# Antibody mutations at the LSm5 interface

The target is the probable U6 snRNA-associated Sm-like protein LSm5.

Target sequence: MSEVENSNTVDLQSQLLPLELIEKCIGSRIWIAMKNDKEFVGTLLGFDAYVNIFLKDVTEYEYTPEGLKTVKLDNILLNGNHVCLLVPGGEGPKVKA

Starting antibody Fv, numbered sequentially along each chain: VH: QVQLQESGPGLVKPSETLSLTCTVSGFSISDYNWHWVRQAPGKGLEWLGVIRHNGDTYYNTPFTSRLTISVDTSKNQFSLKLSSVTAADTAVYYCAREAIMVIDHWGQGTLVTVSS VL: EIVLTQSPDFQSVTPKEKVTITCRASQSVALNFHWYQQKPDQSPKLLIKHADISESGIPSRFSGSGSGTDFTLTINSLEAEDAATYYCQQLRRLPVTFGQGTKLEIK

Co-folded model of the target and the binder:
Amino acid sequence: MSEVENSNTVDLQSQLLPLELIEKCIGSRIWIAMKNDKEFVGTLLGFDAYVNIFLKDVTEYEYTPEGLKTVKLDNILLNGNHVCLLVPGGEGPKVKA
Amino acid sequence: QVQLQESGPGLVKPSETLSLTCTVSGFSISDYNWHWVRQAPGKGLEWLGVIRHNGDTYYNTPFTSRLTISVDTSKNQFSLKLSSVTAADTAVYYCAREAIMVIDHWGQGTLVTVSS
Amino acid sequence: EIVLTQSPDFQSVTPKEKVTITCRASQSVALNFHWYQQKPDQSPKLLIKHADISESGIPSRFSGSGSGTDFTLTINSLEAEDAATYYCQQLRRLPVTFGQGTKLEIK
Repeated sequence: MSEVENSNTVDLQSQLLPLELIEKCIGSRIWIAMKNDKEFVGTLLGFDAYVNIFLKDVTEYEYTPEGLKTVKLDNILLNGNHVCLLVPGGEGPKVKA
Repeated sequence: QVQLQESGPGLVKPSETLSLTCTVSGFSISDYNWHWVRQAPGKGLEWLGVIRHNGDTYYNTPFTSRLTISVDTSKNQFSLKLSSVTAADTAVYYCAREAIMVIDHWGQGTLVTVSS
Repeated sequence: EIVLTQSPDFQSVTPKEKVTITCRASQSVALNFHWYQQKPDQSPKLLIKHADISESGIPSRFSGSGSGTDFTLTINSLEAEDAATYYCQQLRRLPVTFGQGTKLEIK
């Protein structure tokens, strides 16, 4: 979607619903699945219209042949082109320490 | 490296239109949101408005009837026009970039004096 | 409109002292809250973004804290070059608003 039409309420409303839901999550934990089988849980600090997402206090989950691996990261910027799924309030995949 | 540079006349007569241009280098102007902020001599920062990557604008309430912010993607520039100026519009004017809900880069500022 | 109120308006400080500047928002801005430093005749410079994340190149003596409505900027060991005016700013809701500023001077 490369265009927002001020005179076309149908297109604008369909675009506003996903962004409006994400905006309500600012300051809260969010779980994000990426196209490359990596997943992230972090505090949502901000996003843009391309769904580029800035997170803090991040746990990265990676599926490997040896099992699910976790990595702690401070801050990360996720490229919106690679985002598959966003889960407001999600805790991520179940991991046993 | 992102650089923002304001340009325009430093002296504007009362009742005329103040017109400034911000030239952006290092990034495409269509990928970010762009702000104008001003600062009267000895005073604090006053936000004027924003033009978003999609062309939508929002102007601070005192300026809604006088302010126009526009973009020229072919020149990688965005502009401010403030009509019907008075001495109260004398200030340093800054352009600024917003990325991911943070204003992270500012121009050097340009002083505009409104005087007869 | 979200009003940001800084405290103090002015502080004269001795080098190496700890300085605390507070900012209170009239309604929650969550973590969309930022701190700027402005030296005389210069443009504002981003110090702390999203309440507590230091911008690249900012000395470690600067730190931020808070969320919602109450935010703090701390300079743990003041240096002479830190004499400046500091502004808080929220970008949670339009219009963007700034605090009135806190001027720090060296004794």

All structures and binding outcomes described here are computational predictions, and none has been measured.

## 1. VL L31Y

The first candidate replaces a leucine in CDR-L1 with tyrosine. The starting antibody cannot be placed reliably on the target, so the leucine's contacts are unknown.

Predicted affinity is higher, and this becomes the working design. VL Y31 rests against target G27, T43 and L45, all in strands. Its broad ring probably covers this surface better than a branched leucine can.

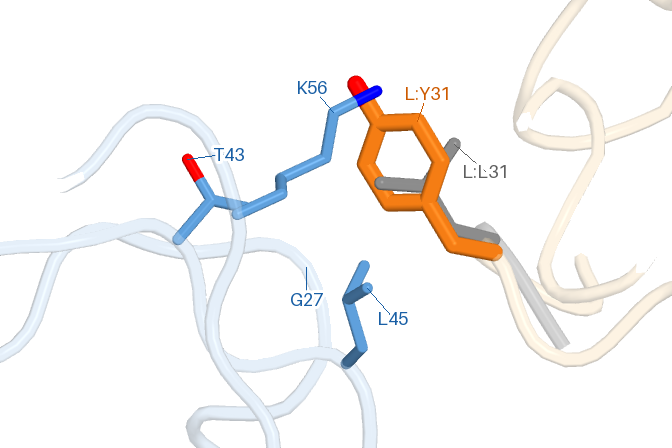
VL L31Y beside target G27, T43, L45 and K56, with the old side chain gray, the new one orange and target residues blue. Throughout, dashed lines are the polar contacts of just the one model drawn; the text counts only contacts that most of the models share.

## 2. VL A30V

The neighboring CDR-L1 alanine, which touches target I26, becomes valine.

The mutation is predicted to be beneficial and is kept. Valine meets the same isoleucine, and its extra methyl groups plausibly improve the hydrophobic fit. The gain comes even though VL Y31 loses touch with target T43, and VL R92 with target I26.

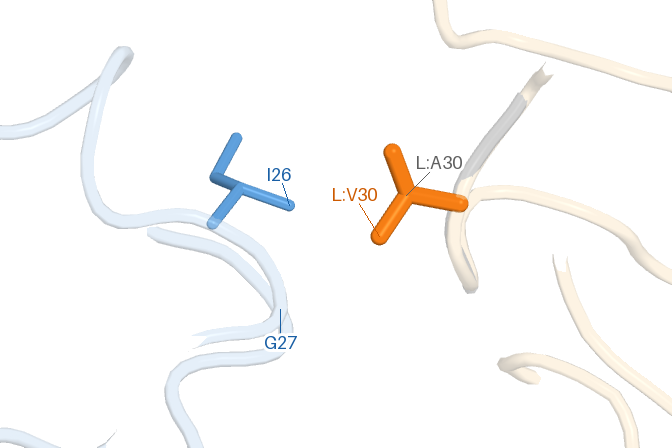
VL A30V near target I26 and G27, with the previous binder superimposed on the new pose.

## 3. VH H53S

In CDR-H2, a histidine lying against target A49 is changed to serine.

Predicted affinity rises, so the serine joins the working design. VH S53 contacts target Y50 instead of A49, while VH M101 loses its contact with target F47. A smaller side chain may accommodate this target loop more easily.

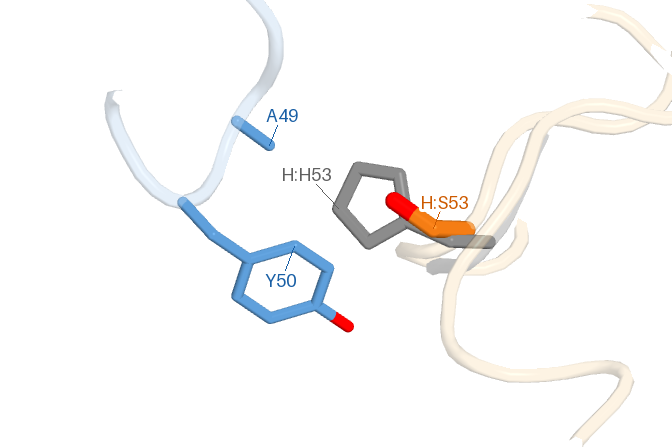
VH H53S beside target A49 and Y50.

## 4. VH S30T

This candidate puts threonine in place of a CDR-H1 serine whose backbone hydrogen-bonds to target Y50.

The change is predicted to be neutral, and the working design keeps serine. The hydrogen bond persists, as is reasonable for a main-chain interaction. Threonine's added methyl group appears to contribute little.

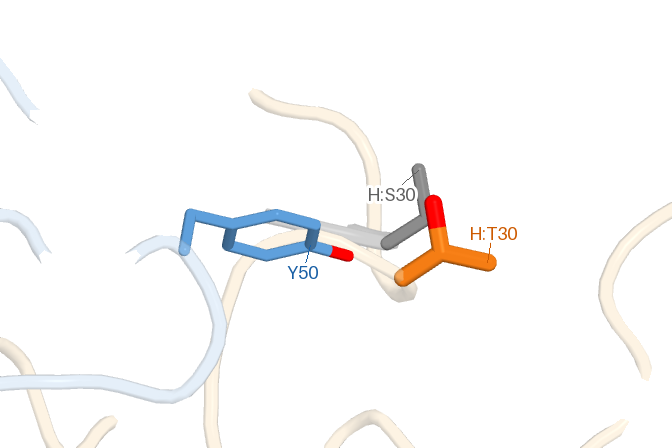
VH S30T next to target Y50.

## 5. VL V30Y

The CDR-L1 valine that sits against target I26 is enlarged to tyrosine.

Predicted affinity is much lower, and valine stays. The tyrosine finds no stable contact with the target, probably because its ring is too large to fit where valine does. A residue that helps at VL position 31 need not help next door.

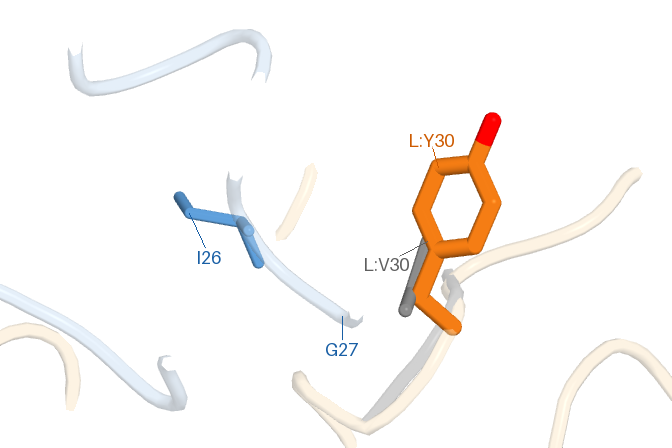
VL V30Y near target I26 and G27.

## 6. VH D56S

Serine replaces a CDR-H2 aspartate that has no persistent contact with the target.

Predicted affinity is essentially unchanged, and the mutation is not carried forward. Serine finds no partner either, which suggests that the negative charge here matters little to the interface.

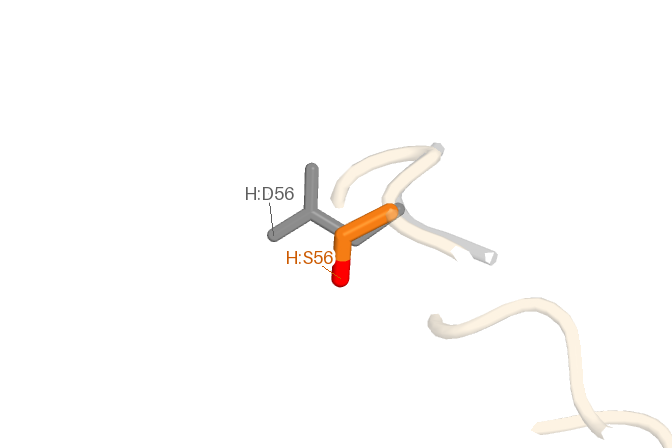
VH D56S, with no target residue close enough to be drawn.

## 7. VH S30T and VL V30G

Threonine again replaces the VH serine whose backbone bonds to target Y50, while glycine replaces the VL valine touching target I26.

The pair is predicted to be strongly deleterious and is set aside. VH T30 retains the bond, but VL G30 makes no lasting target contact. VH S53, VH I100 and VL Y31 lose contact with target Y50, N52 and G27, respectively, while VH D31 picks up target Y50 and VL I53 target N75.

Since VH S30T alone is neutral, glycine is the likely cause: it removes a hydrophobic side chain and may loosen CDR-L1.

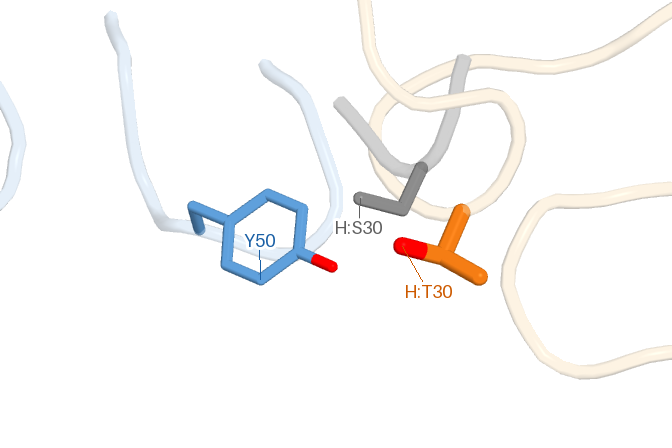
VH S30T, one mutation of the pair, beside target Y50.

## 8. VH D31N and VL D52S

Two aspartates give way to uncharged residues. VH D31 in CDR-H1 only grazes target Y50, whereas VL D52 in CDR-L2 forms a salt bridge with target K56.

Together the mutations are predicted to be neutral, and neither is adopted. VH N31 still brushes Y50, and VL S52 has no regular target partner. VH M101 regains target F47 as VH S53 loses target Y50. The lost salt bridge may be worth little, as is common for charges exposed to water, or the other changes may offset it.

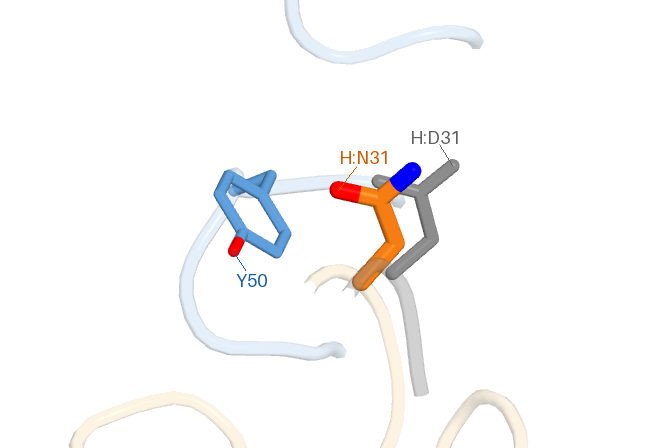
VH D31N, one mutation of the pair, near target Y50.

## 9. VL N32S and VL F33L

Both mutations fall in CDR-L1. VL N32 hydrogen-bonds to the backbone of target L45, and VL F33 makes no sustained target contact.

This candidate has higher predicted affinity and becomes the working design. Neither new residue engages the target steadily, so the hydrogen bond is gone. VH M101 gains contact with target F47, while VH S53 loses target Y50 and VL V30 loses target I26.

These contacts do not explain the improvement. The loop may settle into a better shape, but neither mutation can be credited separately.

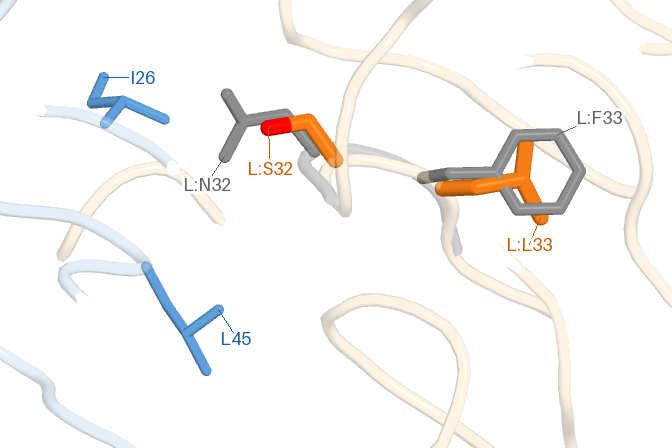
VL N32S and F33L near target I26 and L45.

## 10. VH M101H

Histidine takes the place of a CDR-H3 methionine that lies across target I26, G46 and F47.

Predicted affinity falls sharply, so methionine is retained. Histidine touches G46 and F47 and hydrogen-bonds to the F47 backbone, but misses I26. VH D31 replaces VH S30 as the hydrogen-bond partner of target Y50, and VL V30 reaches target G27. VL Y31 loses target K56, and VL R92 loses its salt bridge to target E23.

A rigid, polar ring probably fits this patch less well than flexible, nonpolar methionine, even with an added hydrogen bond.

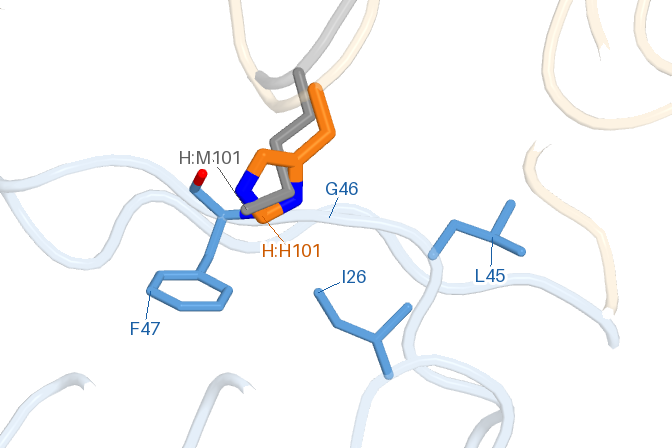
VH M101H among target I26, L45, G46 and F47.

## 11. VL K49E

A framework lysine resting on target F54 becomes glutamate, reversing its charge.

The mutation is predicted to be deleterious and is dropped. Glutamate makes only glancing contact with F54. Lysine's longer hydrocarbon stretch and positive charge are probably better suited to an aromatic ring than a carboxylate is.

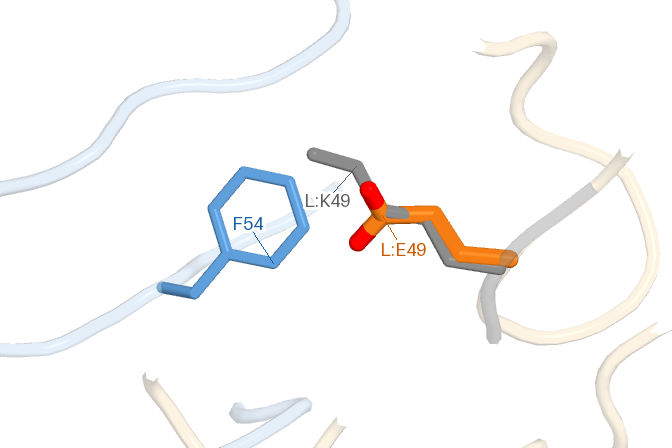
VL K49E beside target F54.

## 12. VH I100E and VL Y31H

Glutamate replaces the CDR-H3 isoleucine that contacts target G46, F47, D48, N52 and L77. Histidine replaces the CDR-L1 tyrosine, which in the working design covers target G27, T43, L45 and K56.

Predicted affinity is far lower, and neither mutation is kept. The antibody no longer has a dependable modelled position on the target. Burying a negative charge near target D48 could be costly, as could shrinking the aromatic ring, but this candidate cannot separate the two effects.

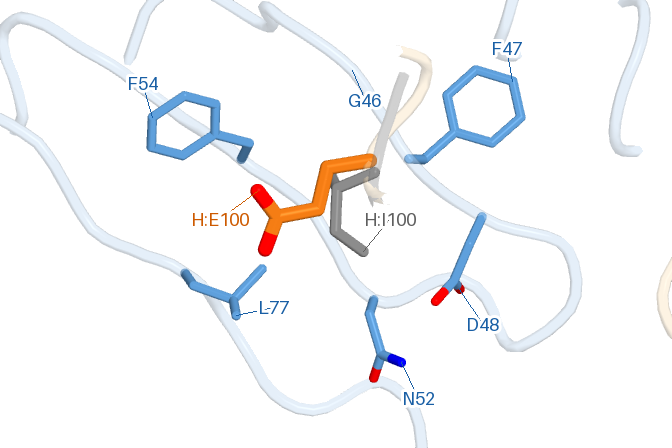
VH I100E, one mutation of the pair, with target G46, F47, D48, N52, F54 and L77.

## 13. VL Y31N

Here only the tyrosine spanning target G27, T43, L45 and K56 changes, becoming asparagine.

The substitution is predicted to be highly deleterious, leaving the working design as it is. No trustworthy bound arrangement emerges, so new contacts cannot be assigned. A short amide presumably lacks the surface that tyrosine spreads over these strands.

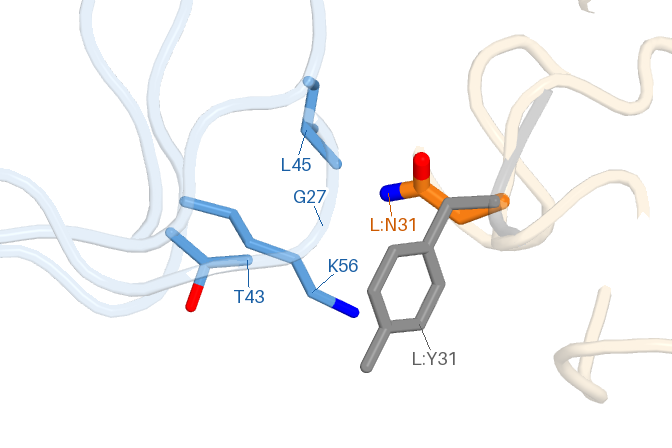
VL Y31N superimposed on the earlier design's pose, with target G27, T43, L45 and K56.

## 14. VL Y31D

The same tyrosine, with its contacts to target G27, T43, L45 and K56, now becomes aspartate.

Much lower predicted affinity follows, and tyrosine remains. Aspartate touches L45 and forms a salt bridge with K56, but does not reach G27 or T43. Meanwhile, VL D52 loses its own bridge to K56, and VL R93 loses its bridge to target E23. The new charge pair seems merely to displace an existing one, at the cost of the ring's packing.

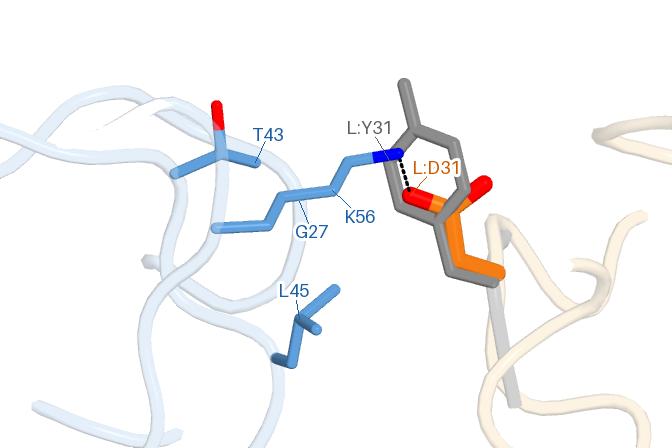
VL Y31D with target G27, T43, L45 and K56.

## 15. VH M101L and VL R92W

Leucine replaces the CDR-H3 methionine on target I26, G46 and F47. Tryptophan replaces a CDR-L3 arginine that touches target I26 and forms a salt bridge with target E23, in a helix.

The combination is predicted to be strongly deleterious and is not retained. Leucine keeps I26 and G46 but loses F47. Tryptophan contacts target S2 and I26 but cannot pair with E23, and the bridge from VL R93 to E23 also disappears. VH I100 gains target F54, and the hydrogen bond to target Y50 passes from VH S30 to VH D31.

Leucine's shorter reach, the lost charge pairing, or both could be responsible.

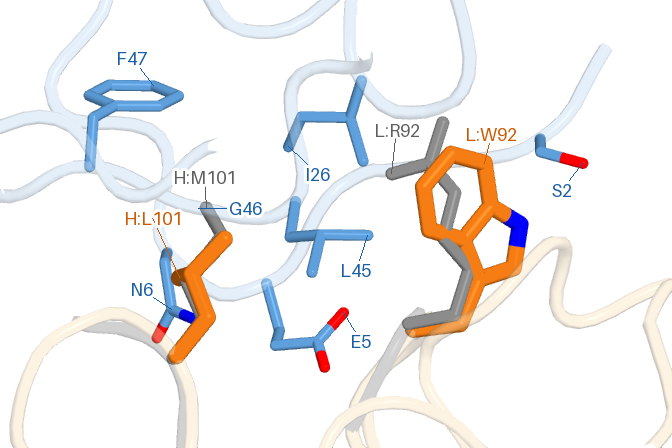
VH M101L and VL R92W near target S2, E5, N6, I26, L45, G46 and F47, with the previous binder superimposed on the new pose.

## 16. VL I53Q

A CDR-L2 isoleucine in contact with target F54 is exchanged for glutamine.

Predicted affinity stays about level, so isoleucine is kept. Glutamine preserves the F54 contact, reaches target L45 and hydrogen-bonds to target N75. However, VL R92 and R93 both lose their salt bridges to target E23, and R92 also leaves target I26. The local gains may be cancelled by these losses elsewhere.

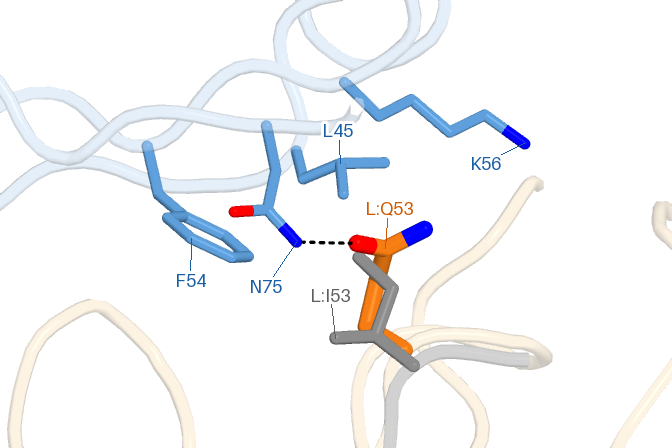
VL I53Q with target L45, F54, K56 and N75.

## The final design and what the predictions favor

The best design overall is candidate 9, which carries VH H53S together with VL A30V, L31Y, N32S and F33L. Its predicted affinity is far higher than that of the starting antibody, although confidence in the modelled interface is only moderate.

Final sequence: VH: QVQLQESGPGLVKPSETLSLTCTVSGFSISDYNWHWVRQAPGKGLEWLGVIRSNGDTYYNTPFTSRLTISVDTSKNQFSLKLSSVTAADTAVYYCAREAIMVIDHWGQGTLVTVSS VL: EIVLTQSPDFQSVTPKEKVTITCRASQSVVYSLHWYQQKPDQSPKLLIKHADISESGIPSRFSGSGSGTDFTLTINSLEAEDAATYYCQQLRRLPVTFGQGTKLEIK

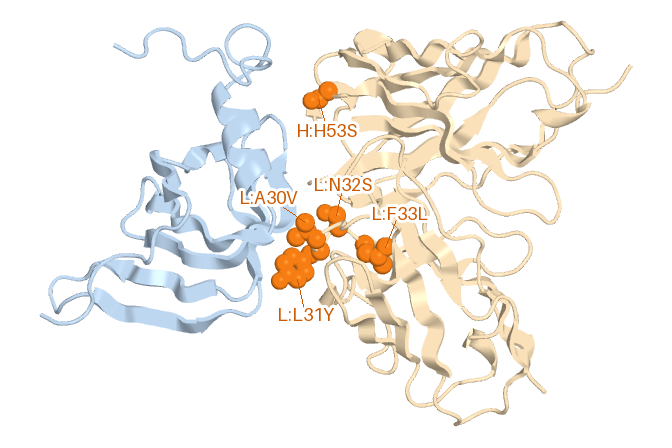
The whole final complex, with the target pale blue, the binder pale orange and side chains that differ from the start as orange spheres.

The predictions favor broad, largely nonpolar coverage of the target's strands. VL position 31 does best with tyrosine, which spans target G27, T43, L45 and K56. In CDR-H3, flexible VH M101 lies over target I26, G46 and F47. Hydrophobic VH I100 covers target G46 through D48, N52 and L77, though its contribution is never tested alone.

Around this center, VL K49, H50 and I53 meet target F54, with lysine preferred over glutamate at position 49 and glutamine tolerated at 53. Positively charged VL R92 and R93 pair with target E23. The backbone bond from VH position 30 to target Y50 works with serine or threonine, and the bridge from VL D52 to target K56 appears less important. The predictions also favor a modest hydrophobic residue, valine, at VL 30 and a small one, serine, at VH 53, although neither keeps a steady target contact in the final model. VL S32 and L33 are favored as a pair.

To preserve predicted affinity, avoid short polar residues at VL 31, tyrosine and probably glycine at VL 30, histidine at VH 101 and glutamate at VL 49. On this surface, a new hydrogen bond or salt bridge is not expected to make up for lost packing at the center of the interface.